A tyrosine on a loop of the target, a DUF1801 domain-containing protein from Anaerolineae, offers a binder both an aromatic ring to lean on and a hydroxyl to hydrogen-bond with. The binder here is a nanobody, numbered sequentially along its chain. All structures and binding effects below come from prediction, and none from measurement.

Target sequence: MSEKTQEVDEYLENLAPERQAALAKLRSLVFEVTPDAVETMKYRMPTYEYGDGVLCAFASQKHYMSLYMDTDIVEKHREELTGLSIGKSCIRFKKMDQLPLDTIKRMLEETAQMRRSAV

Starting nanobody: DVQLVESGGGLVQAGGSLGLSCAASGTTFDFIVVGWYRQAPGKQREMVATSIDPDSTNYADSAKGRFTISRDNAKNTVYLQMNSLKPEDTAVYYCNYDNLGRPRGDSNYWGQGTQVTVSS

This is the structural model for those sequences.
Amino acid sequence: MSEKTQEVDEYLENLAPERQAALAKLRSLVFEVTPDAVETMKYRMPTYEYGDGVLCAFASQKHYMSLYMDTDIVEKHREELTGLSIGKSCIRFKKMDQLPLDTIKRMLEETAQMRRSAV
Amino acid sequence: DVQLVESGGGLVQAGGSLGLSCAASGTTFDFIVVGWYRQAPGKQREMVATSIDPDSTNYADSAKGRFTISRDNAKNTVYLQMNSLKPEDTAVYYCNYDNLGRPRGDSNYWGQGTQVTVSS
Repeated sequence: MSEKTQEVDEYLENLAPERQAALAKLRSLVFEVTPDAVETMKYRMPTYEYGDGVLCAFASQKHYMSLYMDTDIVEKHREELTGLSIGKSCIRFKKMDQLPLDTIKRMLEETAQMRRSAV
Repeated sequence: DVQLVESGGGLVQAGGSLGLSCAASGTTFDFIVVGWYRQAPGKQREMVATSIDPDSTNYADSAKGRFTISRDNAKNTVYLQMNSLKPEDTAVYYCNYDNLGRPRGDSNYWGQGTQVTVSS
């Protein structure tokens, strides 16, 4: 059973409207893919855990928003994320329409499968 | 094998400065969050500073304004600059790498620690 936390609610409420809407959409997508994900605040950012690890985390930074995902999954999908600033596990974006949401959803689904299949 | 090696510790007078470094080696890991923690005798280990990326840093209240965490990707090294040191900063300082993009057991690494002693 997933449970949205007050700490993440407050984090989002303190953001500018555009960023609040963008990160709330990512939050919703996480729970759509993995209803049993555990939501926490880690390193002052919303963090989502499932199975044997983290599914993703995201944050509003000074000049961009960042989405952190599994290193292998980011590398697998790198060519589908063109036009974005991408590190080994970090996807940076300024507006929600820069993220290919169908790709992000698949990445979350694949990550969830990896974290669960450790059984 | 991943290894984290701290250096730069030592004895310094109150009001002085010290720079710590932590070099990572033996890894194909993508480090997401780097941090410095410290443990004084008889106390629990506590966070001093963490950095998620260049613009996202966190400091303990006791470190704000005096300590600065930074990283150098070319050297695979993280630093802690400590200024205006006080006797209560005396502790073993540990670096930590936490790659949130990896499963548990392969995400979190600690260095061996370096002693910082601040004399009055």

That tyrosine is Tyr43. The starting binder surrounds it with Val33 (CDR1), Ile52 (CDR2), and Asp98 and Leu100 (CDR3). Each mutant is built on the best design so far, the incumbent, and compared with it.

Problem: True or false: D30I+L100M barely alters predicted binding.

Solution: False; predicted binding deteriorates. The binder's Asp30 hydrogen-bonds to the target's Ser89, which isoleucine's side chain cannot do. Methionine at 100 trades the target's Lys42 and Tyr43 for Met45 and Val54. Either change could be responsible.

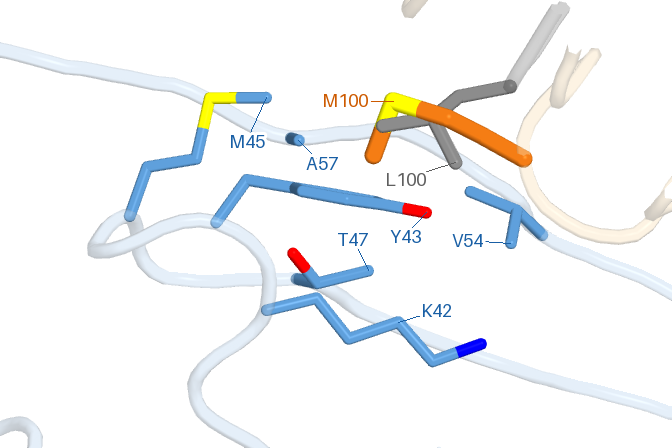
L100M near the target's Tyr43, Met45 and Val54, with the old side chain gray, the new one orange and target residues blue. Each close-up shows one of several predicted models, with close polar atoms joined by dashes; only those that persist from model to model count as bonds in the text.

Problem: Does V33F+T50I+R104T bind more tightly or more loosely than the incumbent?

Solution: More loosely, by prediction. The binder's Phe33 reaches beyond the target's Tyr43 to Met45 and Tyr68, but Ile50 finds no lasting partner. Threonine at 104, short and neutral, gives up arginine's salt bridge to the target's Glu49 and its hydrogen bonds to the Gly51 and Asp52 backbone. The binder also shifts position.

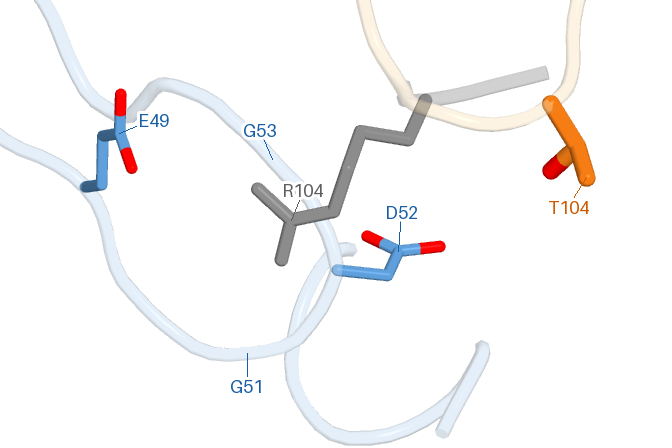
R104T beside the target's Glu49, Gly51 and Asp52.

Problem: Identify the impact of N58S+P103S on binding strength.

Solution: Predicted strength decreases. The binder's Asn58 hydrogen-bonds to the target's Arg44, which the shorter serine only grazes. Position 103 makes little contact either way, but neighboring Arg104 loses its bridge to the target's Glu49, perhaps because proline helps shape CDR3.

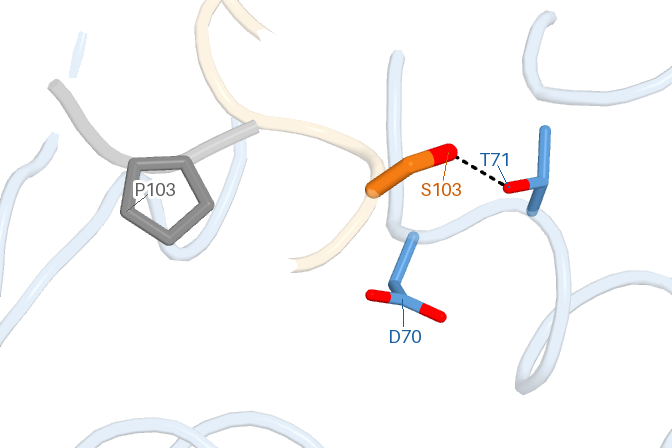
P103S near the target's Asp70 and Thr71, with the old binder overlaid on the new pose.

Problem: Can F29S+G101E out-bind the incumbent?

Solution: No, it is predicted to fall short. Binder position 29 hardly meets the target before or after. Glutamate at 101 replaces glycine's backbone bond to the target's Thr71 with other hydrogen bonds, but brings negative charge near the target's Asp70. Repulsion may explain why the binder moves and its Arg104 loses the salt bridge.

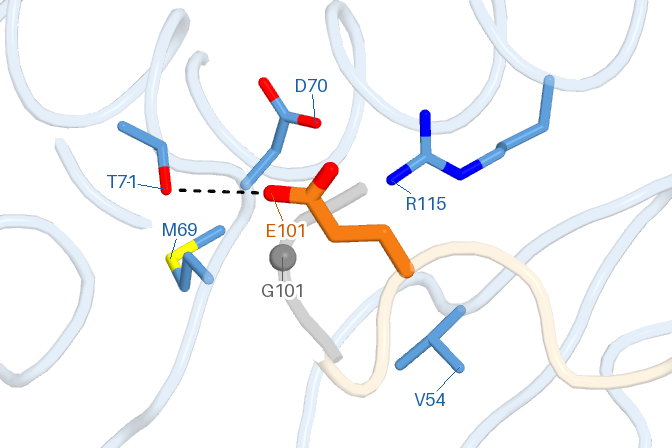
G101E among the target's Val54, Asp70 and Thr71.

Problem: If F31G+T50W goes into the binder, is the complex more or less stable?

Solution: Much more stable, as modelled, and this mutant becomes the incumbent. Where the binder's Thr50 only brushes the target's Tyr43, tryptophan lies against Tyr43 and Arg44 and hydrogen-bonds to the Tyr43 backbone. Removing Phe31, which has no steady partner, may let CDR1 settle closer: the binder's Asp30 gains a backbone bond to the target's Lys88 and a salt bridge to Arg92. The two changes cannot be credited separately.

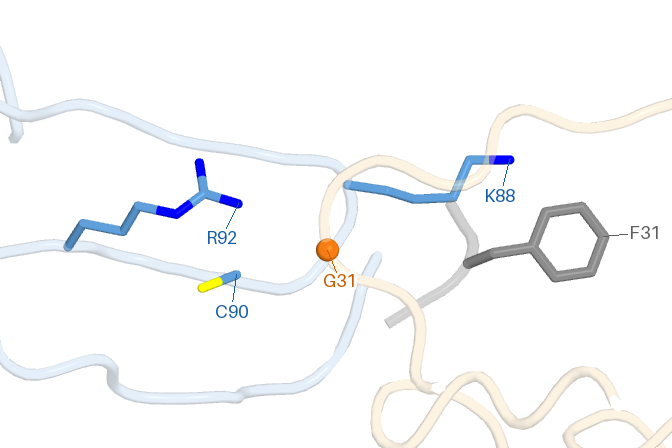
F31G near the target's Lys88, Cys90 and Arg92, with the old binder overlaid on the new pose.

Problem: Does L100V+G101H weaken the interaction?

Solution: Yes, the predicted interaction weakens greatly. The binder's Leu100 now rests on the target's Val54 and Tyr68, whereas the shorter valine meets Tyr43 instead. Histidine at 101 touches the target's Tyr68, Met69 and Ser89 but forfeits glycine's backbone bonds to Thr71, which may matter more.

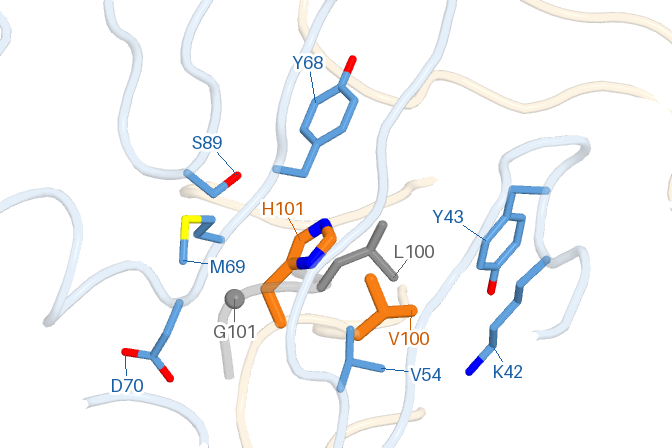
L100V+G101H among the target's Tyr43, Val54, Tyr68 and Met69.

Problem: True or false: T28I+S56T leaves predicted binding much the same.

Solution: False; predicted binding improves, and both changes are carried forward. Threonine at binder position 56 keeps serine's hydrogen bond to the target's Gln61, while Ile28 has no steady contact here. The binder's Asn58 regains its bond to the target's Arg44, but other contacts vanish, so the cause is unclear.

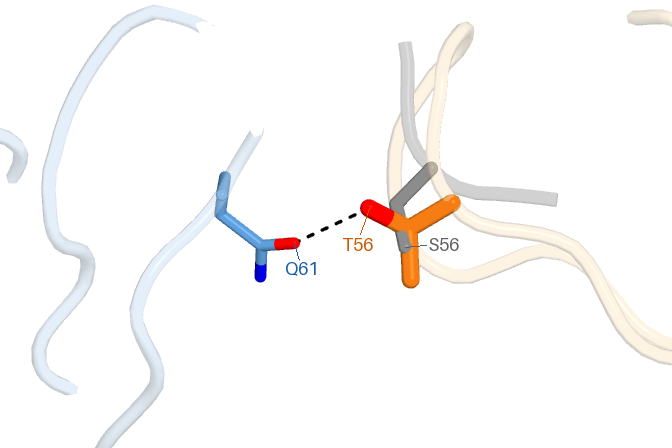
S56T beside the target's Gln61.

Problem: Is D30E+Y97M+D98W a tighter or looser binder than the incumbent?

Solution: Far looser, in the prediction. Glutamate at binder position 30 keeps the charge yet loses the bridge to the target's Arg92, suggesting that length matters. Position 97 stays out of contact. Tryptophan at 98 covers the target's Lys42, Tyr43 and Val54 but drops aspartate's hydrogen bond to Tyr43.

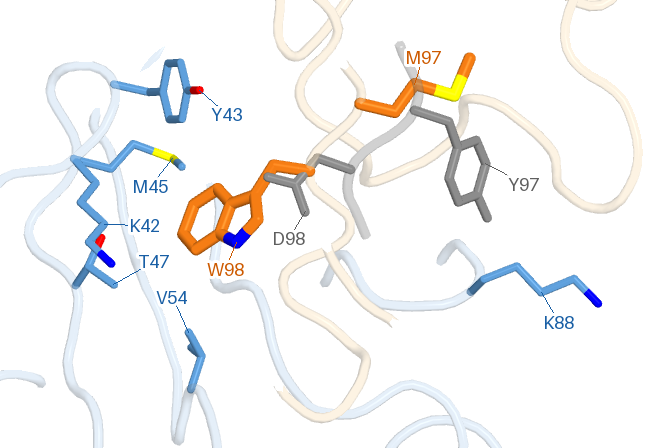
Y97M+D98W near the target's Lys42, Tyr43 and Val54.

Problem: Identify the effect of I52T+G101Y+P103F on binding.

Solution: Computed binding strength falls sharply. The binder's Thr52 still touches the target's Met45, Tyr101 spreads over Val54 and Tyr68, and Phe103 reaches Met114 and Arg115. Meanwhile the binder's Arg104 loses its links to the target's Glu49 and Gly51. The added rings may displace this polar anchor.

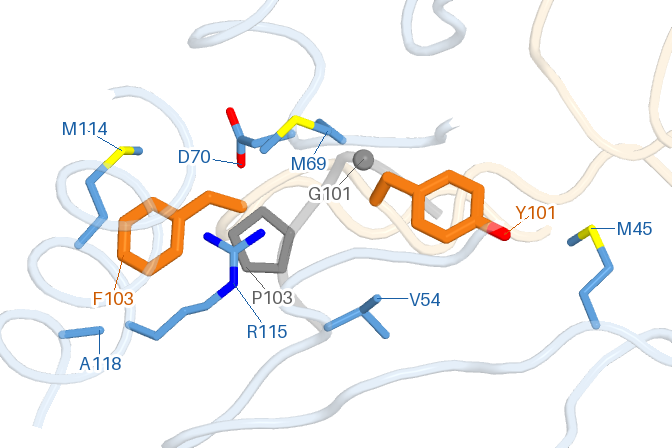
G101Y+P103F among the target's Val54, Asp70, Met114 and Arg115.

Problem: Can G31V+D98Y+R104S beat the incumbent?

Solution: No, it is predicted to fall far short. The binder's Val31 finds no partner, and Tyr98 leans on the target's Tyr43 without aspartate's hydrogen bond. Serine at 104 abandons the target's Glu49 and the Gly51 to Gly53 stretch altogether. The binder shifts, and its Asp30 loses the bridge to the target's Arg92.

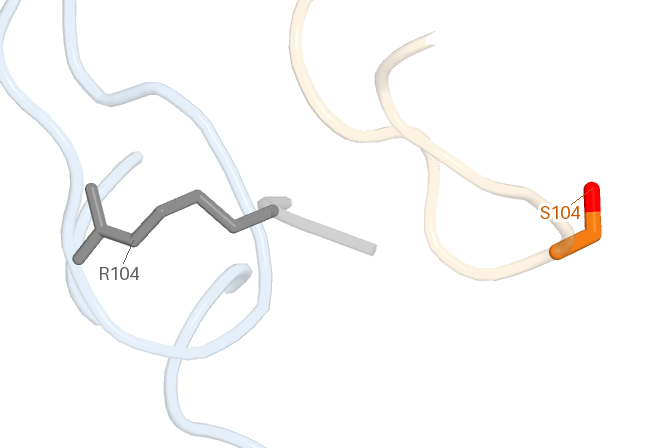
R104S, with the old binder overlaid on the new pose and no target residue near enough to draw.

Problem: With D30G+N58R, does the complex gain or lose stability?

Solution: It loses much of its modelled stability. Glycine at binder position 30 has no carboxylate for the target's Arg92. Arginine at 58 still lies against the target's Arg44, but replaces a hydrogen bond with a meeting of positive charges. Both changes look electrostatically unfavorable.

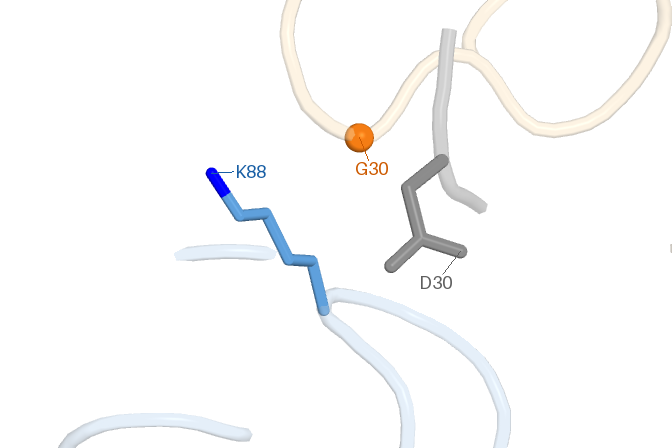
D30G near the target's Lys88, with the old binder overlaid on the new pose.

Problem: Does V33I+I52V+N58Y weaken binding?

Solution: No, the predicted interaction tightens, making this the incumbent. The binder's Ile33 stays on the target's Tyr43. Val52 keeps the contact with the target's Met45 and meets Tyr68 through a backbone hydrogen bond instead of packing. Tyr58 gives up asparagine's hydrogen bond but rests on the target's Arg44, plausibly because an aromatic ring suits that flat, positive group. No change is tested alone.

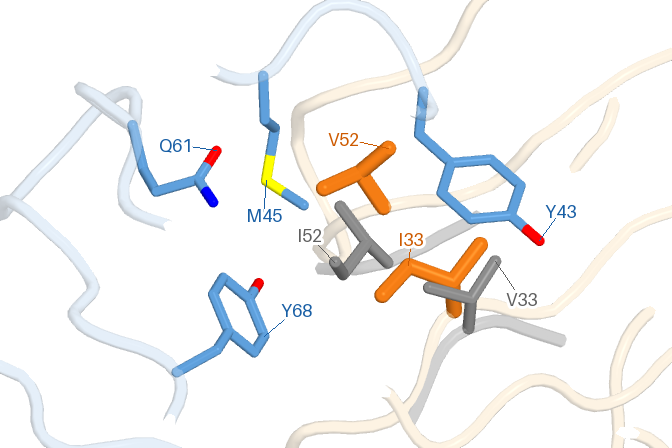
V33I+I52V near the target's Tyr43, Met45 and Tyr68.

Problem: True or false: I33Y+W50V makes little difference to predicted binding.

Solution: False; predicted binding deteriorates badly. The binder's Tyr33 still contacts the target's Tyr43, but valine at 50 loses tryptophan's hold on it. Threonine and isoleucine also make little contact from there, suggesting that the gap needs a large side chain.

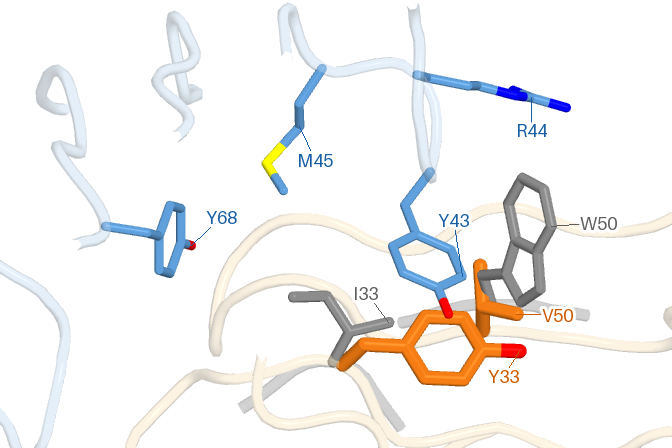
I33Y+W50V near the target's Tyr43 and Arg44.

Problem: Does G101S+R104L hold the target more tightly or more loosely?

Solution: More loosely, the prediction says. Even a small serine at binder position 101 loses the backbone bonds to the target's Thr71. Leucine at 104, with no charge or side-chain hydrogen-bond donor, merely skims the target's Glu49 and the loop that arginine grips.

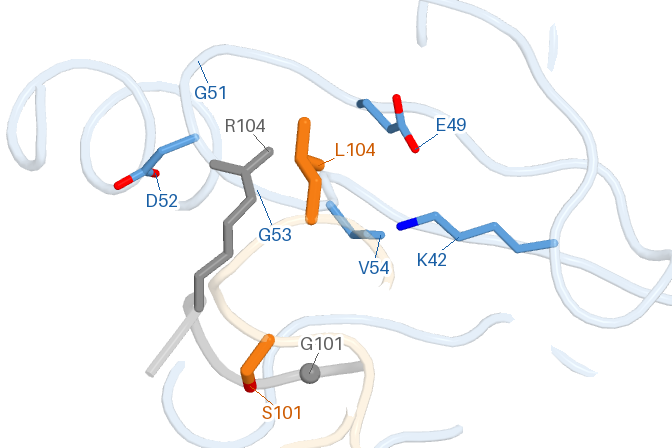
G101S+R104L near the target's Glu49, Asp52 and Val54, with the old binder overlaid on the new pose.

Problem: Identify what D53Y+D55G+D98I does to binding strength.

Solution: Predicted strength drops steeply. The binder's aspartates at 53 and 98 hydrogen-bond to the target's Tyr64 and Tyr43, and both bonds go. Tyr53 turns to the target's Tyr68 and Cys90, while Gly55 gives up contact with Lys62. Carboxylates probably suit this surface of hydroxyls and basic residues.

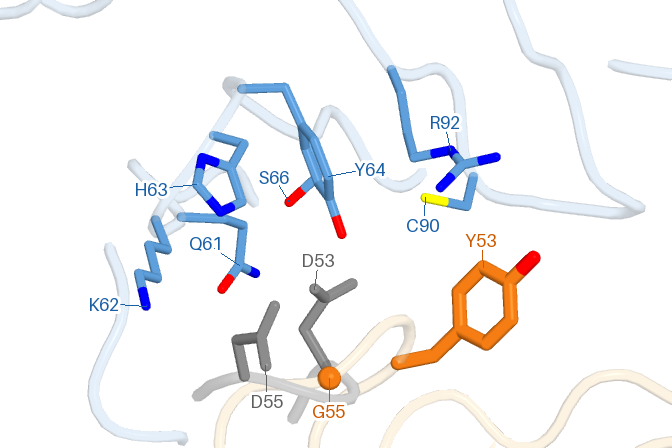
D53Y+D55G near the target's Gln61, Lys62, Tyr64 and Cys90.

Problem: Can G31F+R104N outdo the incumbent?

Solution: No, it trails far behind in predicted binding. The binder's restored Phe31 lies on the target's Arg92, and Asp30 loses its bonds to Arg92 and Lys88, consistent with crowding. Asparagine at binder position 104 also loses all of arginine's contacts, so the blame may be shared.

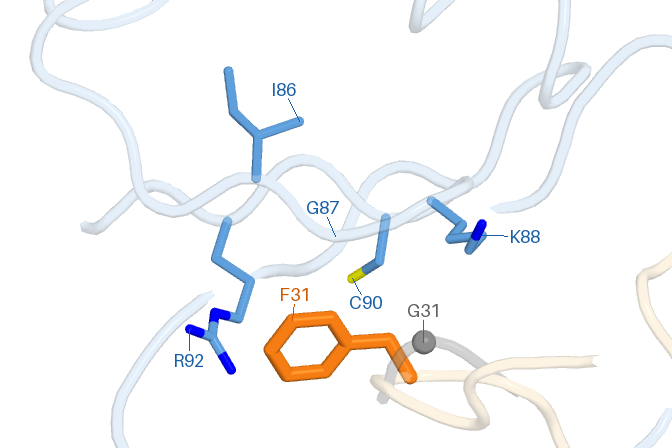
G31F beside the target's Lys88, Cys90 and Arg92.

Problem: If T27R+L100I is introduced, is the complex more or less stable?

Solution: Less stable, as computed. Arginine at binder position 27 puts positive charge near the target's Lys88, and several CDR1 contacts with that lysine disappear. At 100, leucine spans the target's Tyr43, Val54 and Tyr68, whereas the differently branched isoleucine keeps only Tyr68.

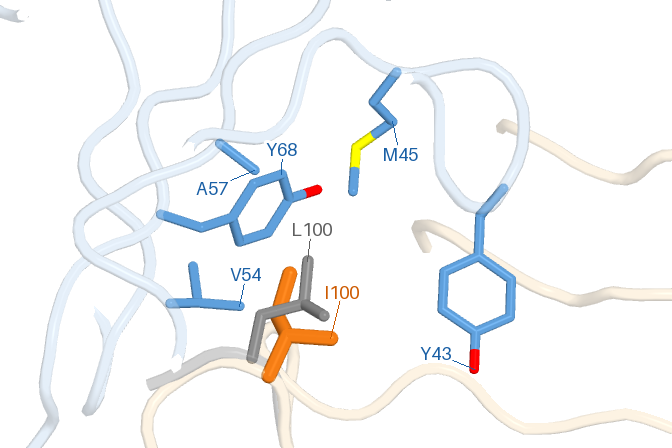
L100I among the target's Tyr43, Val54 and Tyr68.

Problem: Does I33Q+N99R loosen the interaction?

Solution: Yes, it is predicted to weaken markedly. The binder's Gln33 keeps contact with the target's Tyr43 and adds Met45. Asn99, however, hydrogen-bonds to the target's Thr71 and Ser89, and arginine, perhaps too long for that spot, finds no steady partner.

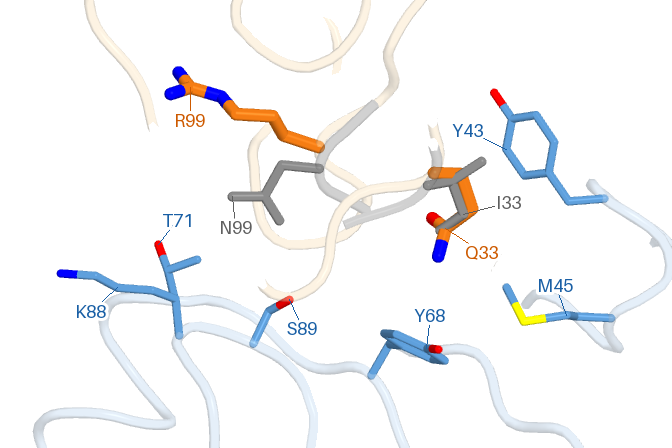
I33Q+N99R near the target's Tyr43, Met45, Thr71 and Ser89.

The last incumbent is the best design overall. It carries T28I+F31G+V33I+T50W+I52V+S56T+N58Y, has a confidently modelled interface, and is predicted to bind far better than the start.

Final nanobody: DVQLVESGGGLVQAGGSLGLSCAASGTIFDGIIVGWYRQAPGKQREMVAWSVDPDTTYYADSAKGRFTISRDNAKNTVYLQMNSLKPEDTAVYYCNYDNLGRPRGDSNYWGQGTQVTVSS

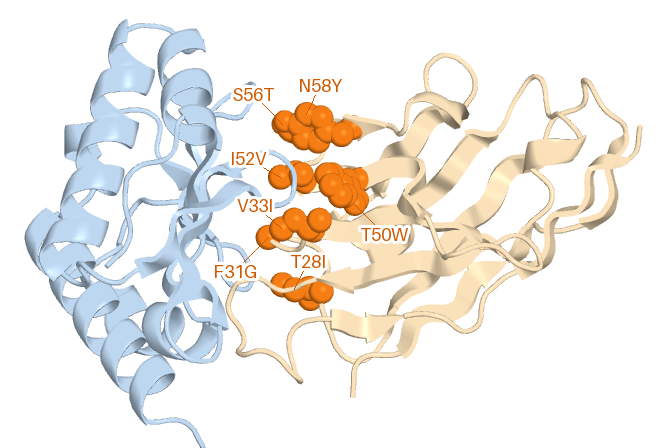
The final complex, with the target pale blue, the binder pale orange and side chains that differ from the start as orange spheres.

What does this target want? Changes always come in groups, so each preference is an inference. The predictions favor enclosing the target's Tyr43 with the binder's Trp50, Ile33 and Leu100, plus a hydrogen bond from Asp98. Nearby, they favor binder Tyr58 against the target's Arg44 and a compact Val52 against Met45.

Around that core, they favor matched polar partners: binder Arg104 for the target's Glu49 and adjoining loop, Arg102 for Asp72, Asp30 for Arg92, Asp53 for Tyr64, Thr56 for Gln61, and Asn99 for Thr71 and Ser89. Glycines at binder positions 31 and 101 appear to let the backbone approach closely.

The predictions argue against filling those glycine positions, shrinking Trp50, or trading the binder's Asp30, Asp98 or Arg104 for bulk or neutrality. They also disfavor positive charge beside the target's Arg44 or Lys88, and negative charge beside its Asp70.